Design review of a minibinder against a DUF937 domain-containing protein

The target is a DUF937 domain-containing protein from Planctomycetota: MDILGEILKQVIQGAGAQPAPAPQQRQPQQPPAGMPSPGDLNDILTQIFGGGSASKLPDVVRQFEEKGMREQVDSWVRTGPNKPVDRRQIEDVFGQRELEQIAKPRGIDREQLAEVLSRYIPKIIDELTPQGQIAGRR

The starting binder has 65 residues: PRRRRRKAALAALGAANNTNFIIRLVMIADMVMEEADRRLGLSEEEKDDIEDEVFDLVFDYLRSQ

Every structure and binding outcome here is a prediction, and nothing has been measured.

Trial 1 applies L57E+V58K to helix 3 of the starting binder, the initial working design. L57 rests against target L4 and L8, and V58 grazes L8. The predicted interface is likely worse than that of the working design, and no reliable binding pose emerges. Charged side chains probably suit these nonpolar leucines poorly.

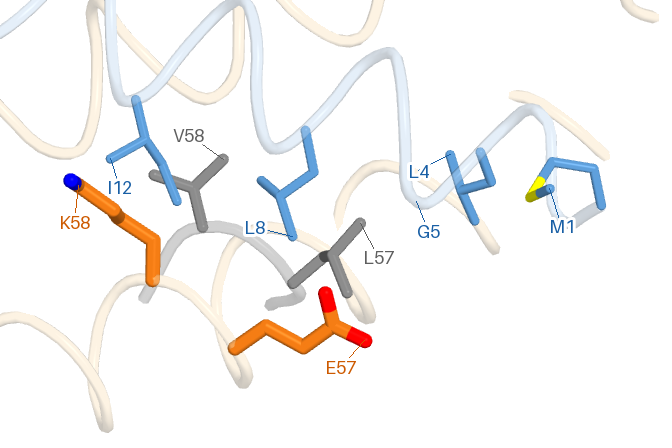
L57E+V58K near target L4 and L8, with old side chains in gray, new ones in orange and target residues in blue. These views use one predicted model apiece and draw its polar contacts as dashes; a bond that most other predictions lack is treated as absent in the text.

Trial 2 is T19L+V26Y+E35L+Y61M. T19 hydrogen-bonds to the target backbone at G52 and A54, V26 sits against target Y120, K123 and I124, E35 bonds to target Q10, and Y61 covers target L8 and I12. With these mutations, predicted contact should weaken. The binder cannot be placed with confidence, so crowding by the tyrosine at 26 is only one possible cause.

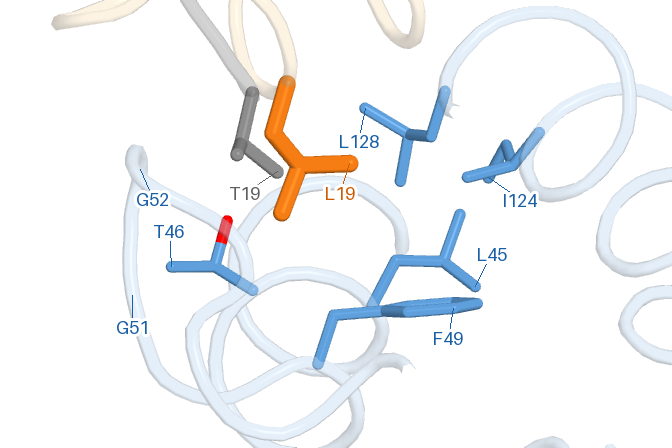
T19L near target T46, F49, G52 and L128.

Trial 3 is R3K+I28L. R3, near the N-terminus, has no stable partner, while I28 in helix 2 brushes target L8, V11 and I12. The variant's predicted grip is about as tight as before, and it is not kept. L28 settles against target L8, but K3 only skims target G80, N82 and D126, apparently adding little.

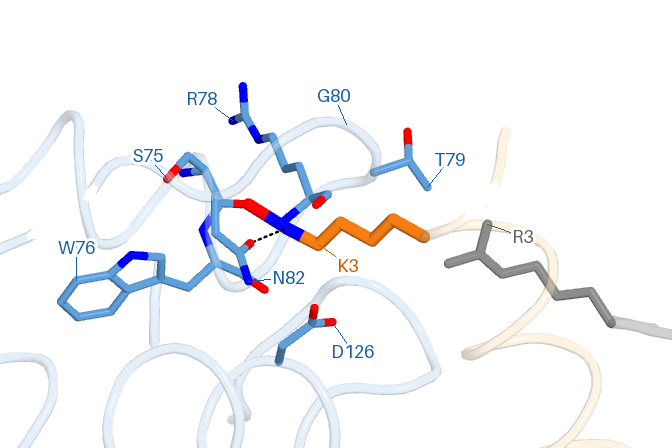
R3K near target G80, N82 and D126, with the old binder laid onto the new pose.

Trial 4, R3K+E34R, changes the unengaged R3 along with E34, which forms a salt bridge with target R119. The modelled complex is essentially no different in strength. K3 bonds to the backbone of target G80 and pairs with target D126, while R34 puts a positive charge beside target R119. Gain and loss may cancel.

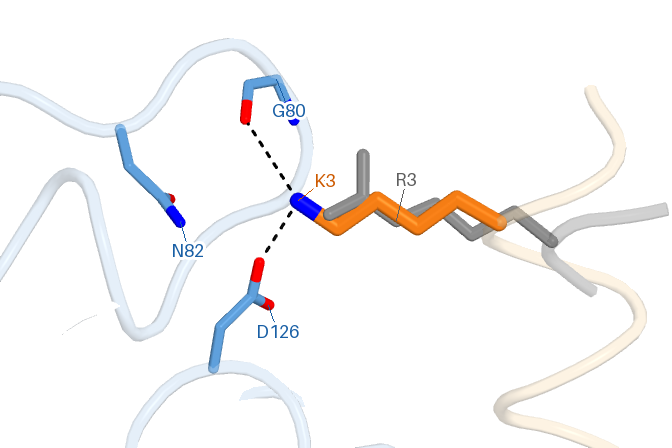
R3K near target G80, N82 and D126.

Trial 5 is R3K+K7R. In helix 1, K7 binds both the side chain and backbone of target D126 and leans on target P130. The predicted interface is likely better than that of the working design, and both mutations are carried forward. R7 keeps the salt bridge and bonds to the backbone of target V77 and T129, while K3 meets target T79. Since R3K brings no net gain in its earlier pairings, arginine's several hydrogen-bond donors are a plausible explanation, though K7R is not tested alone.

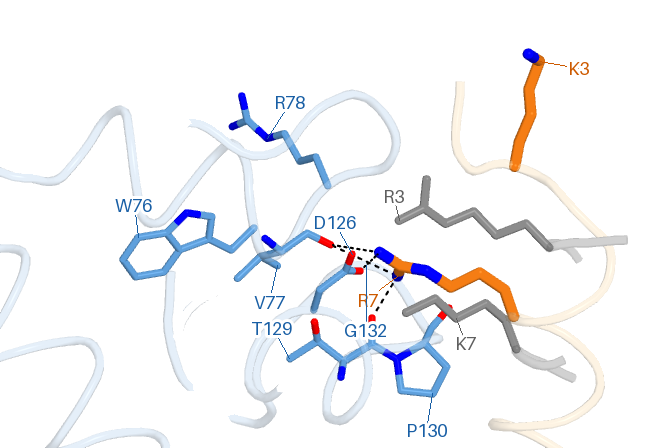
R3K+K7R with target V77, D126, T129 and P130.

Trial 6 makes I22V+I23V+V26I+I28L along helix 2. I22 touches target E127 and L128, I23 lies among target N42, L45, T46 and I124, V26 meets target K123, I124 and E127, and I28 is near target L8. Predicted contact should weaken. V23 loses target T46, although I26 adds target Y120 and L28 reaches target L8 and V11. All four remain hydrophobic, which suggests that shape matters here.

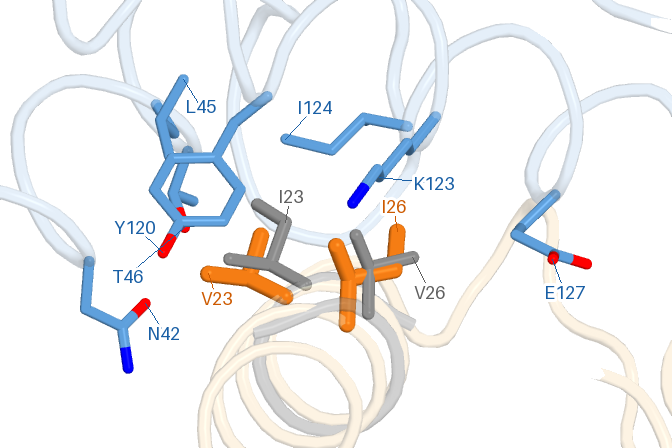
I23V+V26I with target L45, T46, Y120 and I124.

Trial 7 is I22Y+V26E+E35N+E53Y. I22 and V26 both touch target E127, E35 bonds to target Q10, and E53 lies on target L4. The predicted grip is far looser than before. Y22 keeps its neighbours and Y53 bonds to target D2, but N35 loses its hydrogen bond, and E26 gives up target I124 while sitting close to E127. Repulsion between these acids probably contributes.

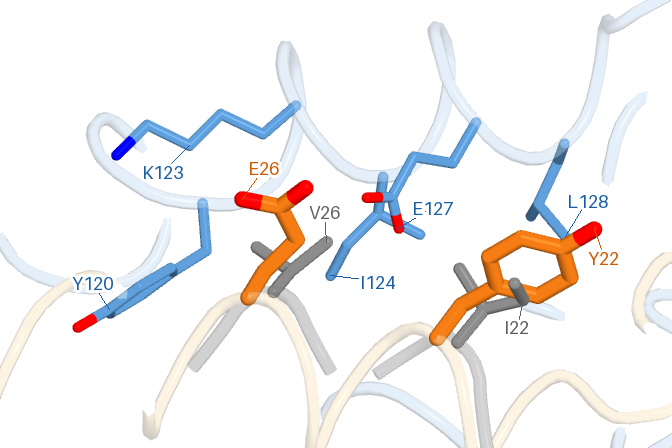
I22Y+V26E with target K123, I124, E127 and L128.

Trial 8 is L13H+N17H+T19V+V26A. L13 has no regular partner, N17 skims target G52 and S53, T19 bonds to the backbone of that loop, and V26 touches target K123, I124 and E127. The modelled complex is about as tight, so the working design stands. Neither histidine engages, and A26 makes only faint contact. V19 trades its hydrogen bonds for packing that includes target L128, which may compensate.

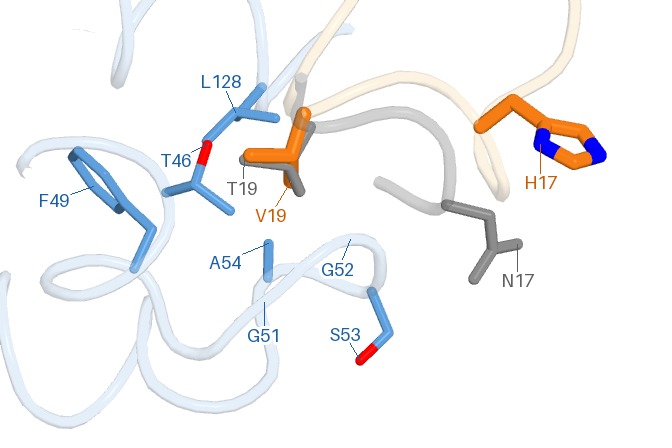
N17H+T19V with target G52, S53, A54 and L128.

Trial 9 is P1R+R7K+T19I+V26T. P1 is free, R7 holds target V77, D126 and T129, T19 binds the target's G52 loop, and V26 lies against target I124. The predicted interface is likely worse than that of the working design. R1 pairs with target D126, I19 reaches target F49 and T26 bonds to target E127. However, K7 loses target V77 and binder I23 slips off target I124, and these losses may outweigh the gains.

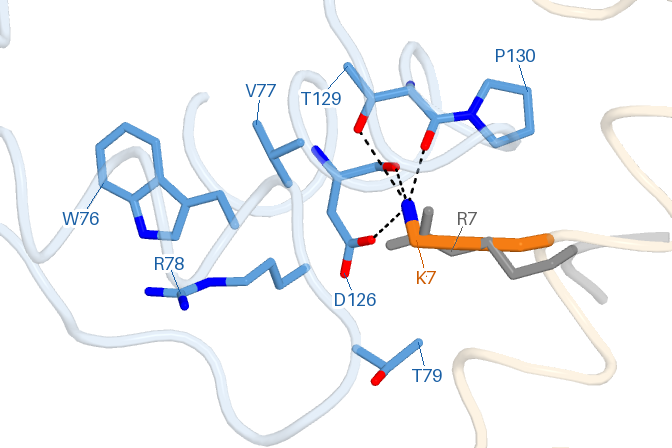
R7K with target V77, D126, T129 and P130.

Trial 10 is T19H+I23N+M27T+V54M. T19 binds the target's G52 loop, I23 touches target L45 and I124, M27 lies among target P38, L41, N42 and Y120, and V54 meets target L4. Predicted contact should weaken sharply, and no dependable pose is found. Polar residues at 23 and 27 probably undermine the hydrophobic centre of the interface.

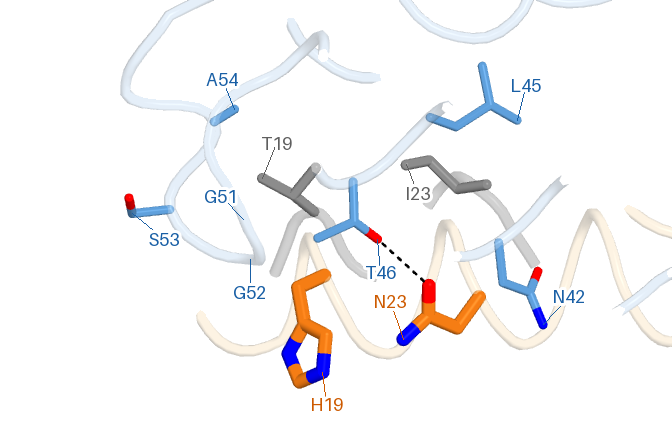
T19H+I23N with target N42, L45, T46 and G52.

Trial 11 is N17S+V26M. N17 lightly touches target G52 and S53, and V26 fits against target K123, I124 and E127. The predicted grip is looser than before. S17 stays marginal, M26 adds target Y120, and binder N20 loses its hydrogen bond to target T46. Methionine may be too long to let helix 2 sit comfortably.

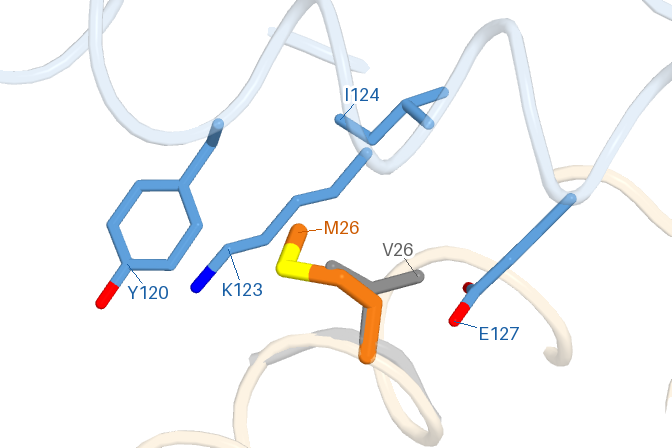
V26M with target Y120, K123, I124 and E127.

Trial 12, I23V+V26I, repeats half of trial 6, changing two residues that share target I124. The modelled complex is weaker. V23 again loses target T46, and I26 finds no new partner. Moving a methyl group from position 23 to 26 seems enough to spoil the fit, though the two effects cannot be separated.

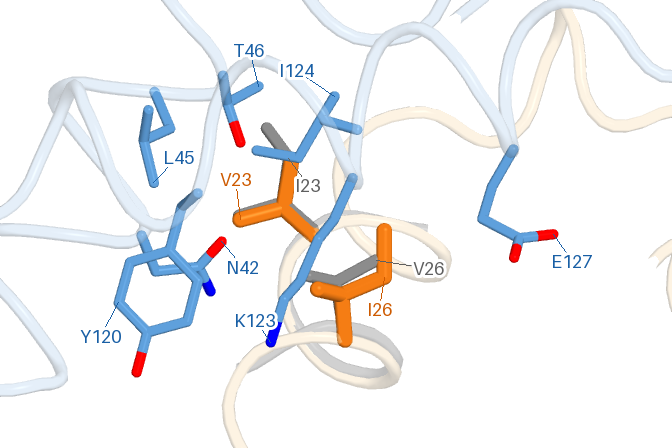
I23V+V26I with target N42, T46, I124 and E127.

Trial 13 is A15L+N18S+E34Q+R39W. A15 touches target P130, N18 shares a backbone hydrogen bond with target G52, E34 pairs with target R119, and R39 bonds to target Q10. Predicted contact should weaken. W39 spreads over target I3, I7 and Q10, but L15 disengages, all three polar links disappear, and binder E35 also loses its bond to Q10. The extra aromatic surface apparently cannot repay this.

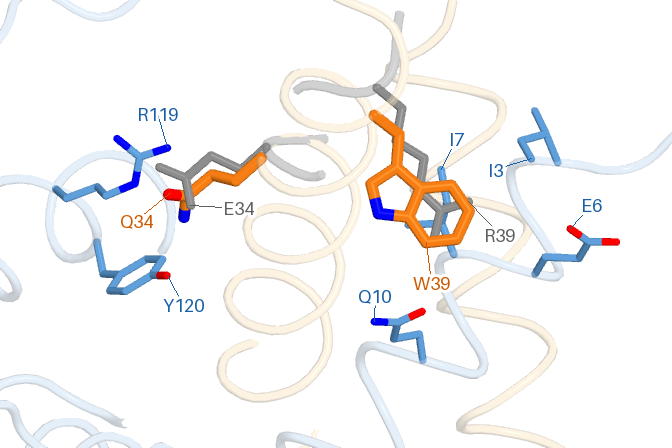
E34Q+R39W with target I3, I7, Q10 and R119.

Trial 14 makes N20E+A29R+E34R+D37V in helix 2. N20 hydrogen-bonds to target T46 and E34 pairs with target R119, while A29 and D37 have no consistent contacts. The predicted grip is tighter than before, and all four join the working design. E20 rests on target T46, R29 forms a salt bridge with target E127, and V37 stays free. The new bridge may help, but R29 and R34 face like charges at target K123 and R119, and binder R6 and D30 lose salt bridges, so the contacts do not fully explain the gain.

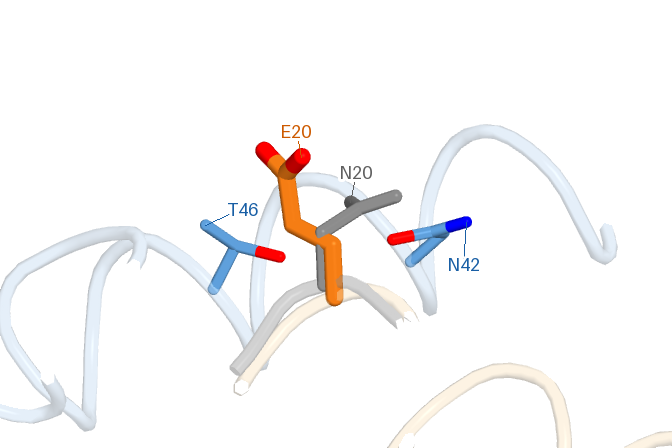
N20E with target N42 and T46.

Trial 15 is R7K+A15L+I22K+L40V. R7 now bonds to the backbone of target W76, V77, R78 and T129 and pairs with target D126. A15 touches target P130, I22 target E127 and L128, and L40 target I3. The modelled complex is much weaker. K7 retains only its contact with P130, L15 disengages, V40 hardly reaches I3, and K22 brings a charge against L128. Losing the arginine's network is probably part of the cost.

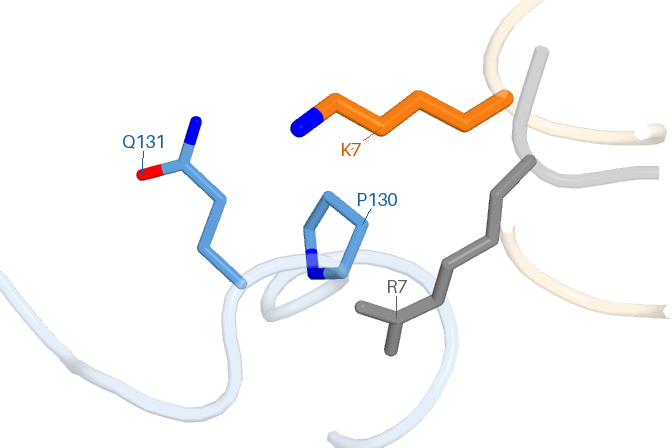
R7K near target P130 and Q131, with the old binder laid onto the new pose.

Trial 16 is A9T+I28L. A9 has no lasting contact, and I28 grazes target L8 and V11. The predicted interface is likely better than that of the working design, and both mutations are kept. T9 stays unengaged, L28 presses on target L8, and binder K3 gains a bond to the backbone of target W76. Leucine may fit this patch better, but earlier sets containing I28L bring no gain, so any benefit may depend on context.

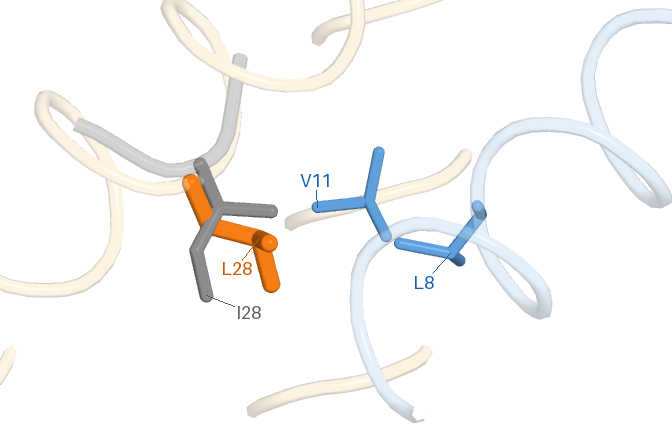
I28L with target L8 and V11.

Trial 17 is R4L+R24K+D30N+M31L. R4 is free, R24 skims target N42, D30 pairs with target R119 and bonds to Y120, and M31 covers target V11. The predicted interface is likely on a par with that of the working design, which stays unchanged. K24 and L31 keep the old contacts, while N30 loses both polar links. L4 now touches target T79 and binder E51 pairs with target K123, perhaps offsetting the loss.

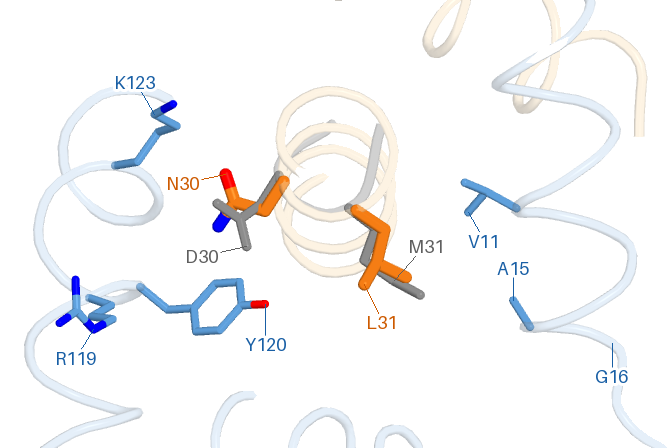
D30N+M31L with target V11, R119 and Y120.

The best design comes from trial 16 and carries R3K+K7R+A9T+N20E+I28L+A29R+E34R+D37V. It is predicted to bind far better than the start, with a confidently modelled interface: PRKRRRRATLAALGAANNTEFIIRLVMLRDMVMREAVRRLGLSEEEKDDIEDEVFDLVFDYLRSQ

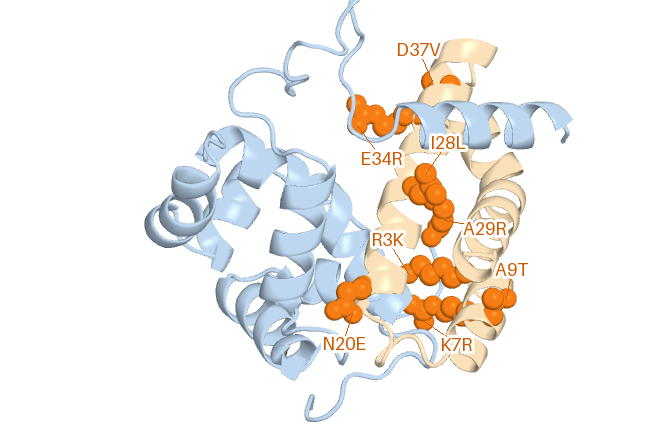
The final complex, with the target in pale blue, the binder in pale orange and side chains that differ from the start as orange spheres.

The predictions favor a binder with a closely fitted hydrophobic face on helix 2. I22, I23, V26 and M27 cover the target surface formed by L41, L45, Y120, I124 and L128. Position 23 does best as isoleucine, and 26 as something small and nonpolar: alanine is tolerated in one combination, whereas every set with a larger or polar residue there fares worse. A second hydrophobic group, binder L28, M31, V32, V54, L57 and Y61, covers target L4, L8, V11 and I12.

Around this core, the predictions favor K3 and R7 reaching target D126 and the backbone near W76, R29 facing target E127, and E35 and R39 bonding to target Q10. T19 holds the target's G52 loop, although its hydrogen bonds, like the salt bridges from binder positions 30 and 34, appear replaceable. The changes to avoid are charges at binder positions 22, 26, 57 and 58, polar residues at 23 and 27, bulk at 15 and a return to lysine at 7, bearing in mind that each is tested only alongside other mutations.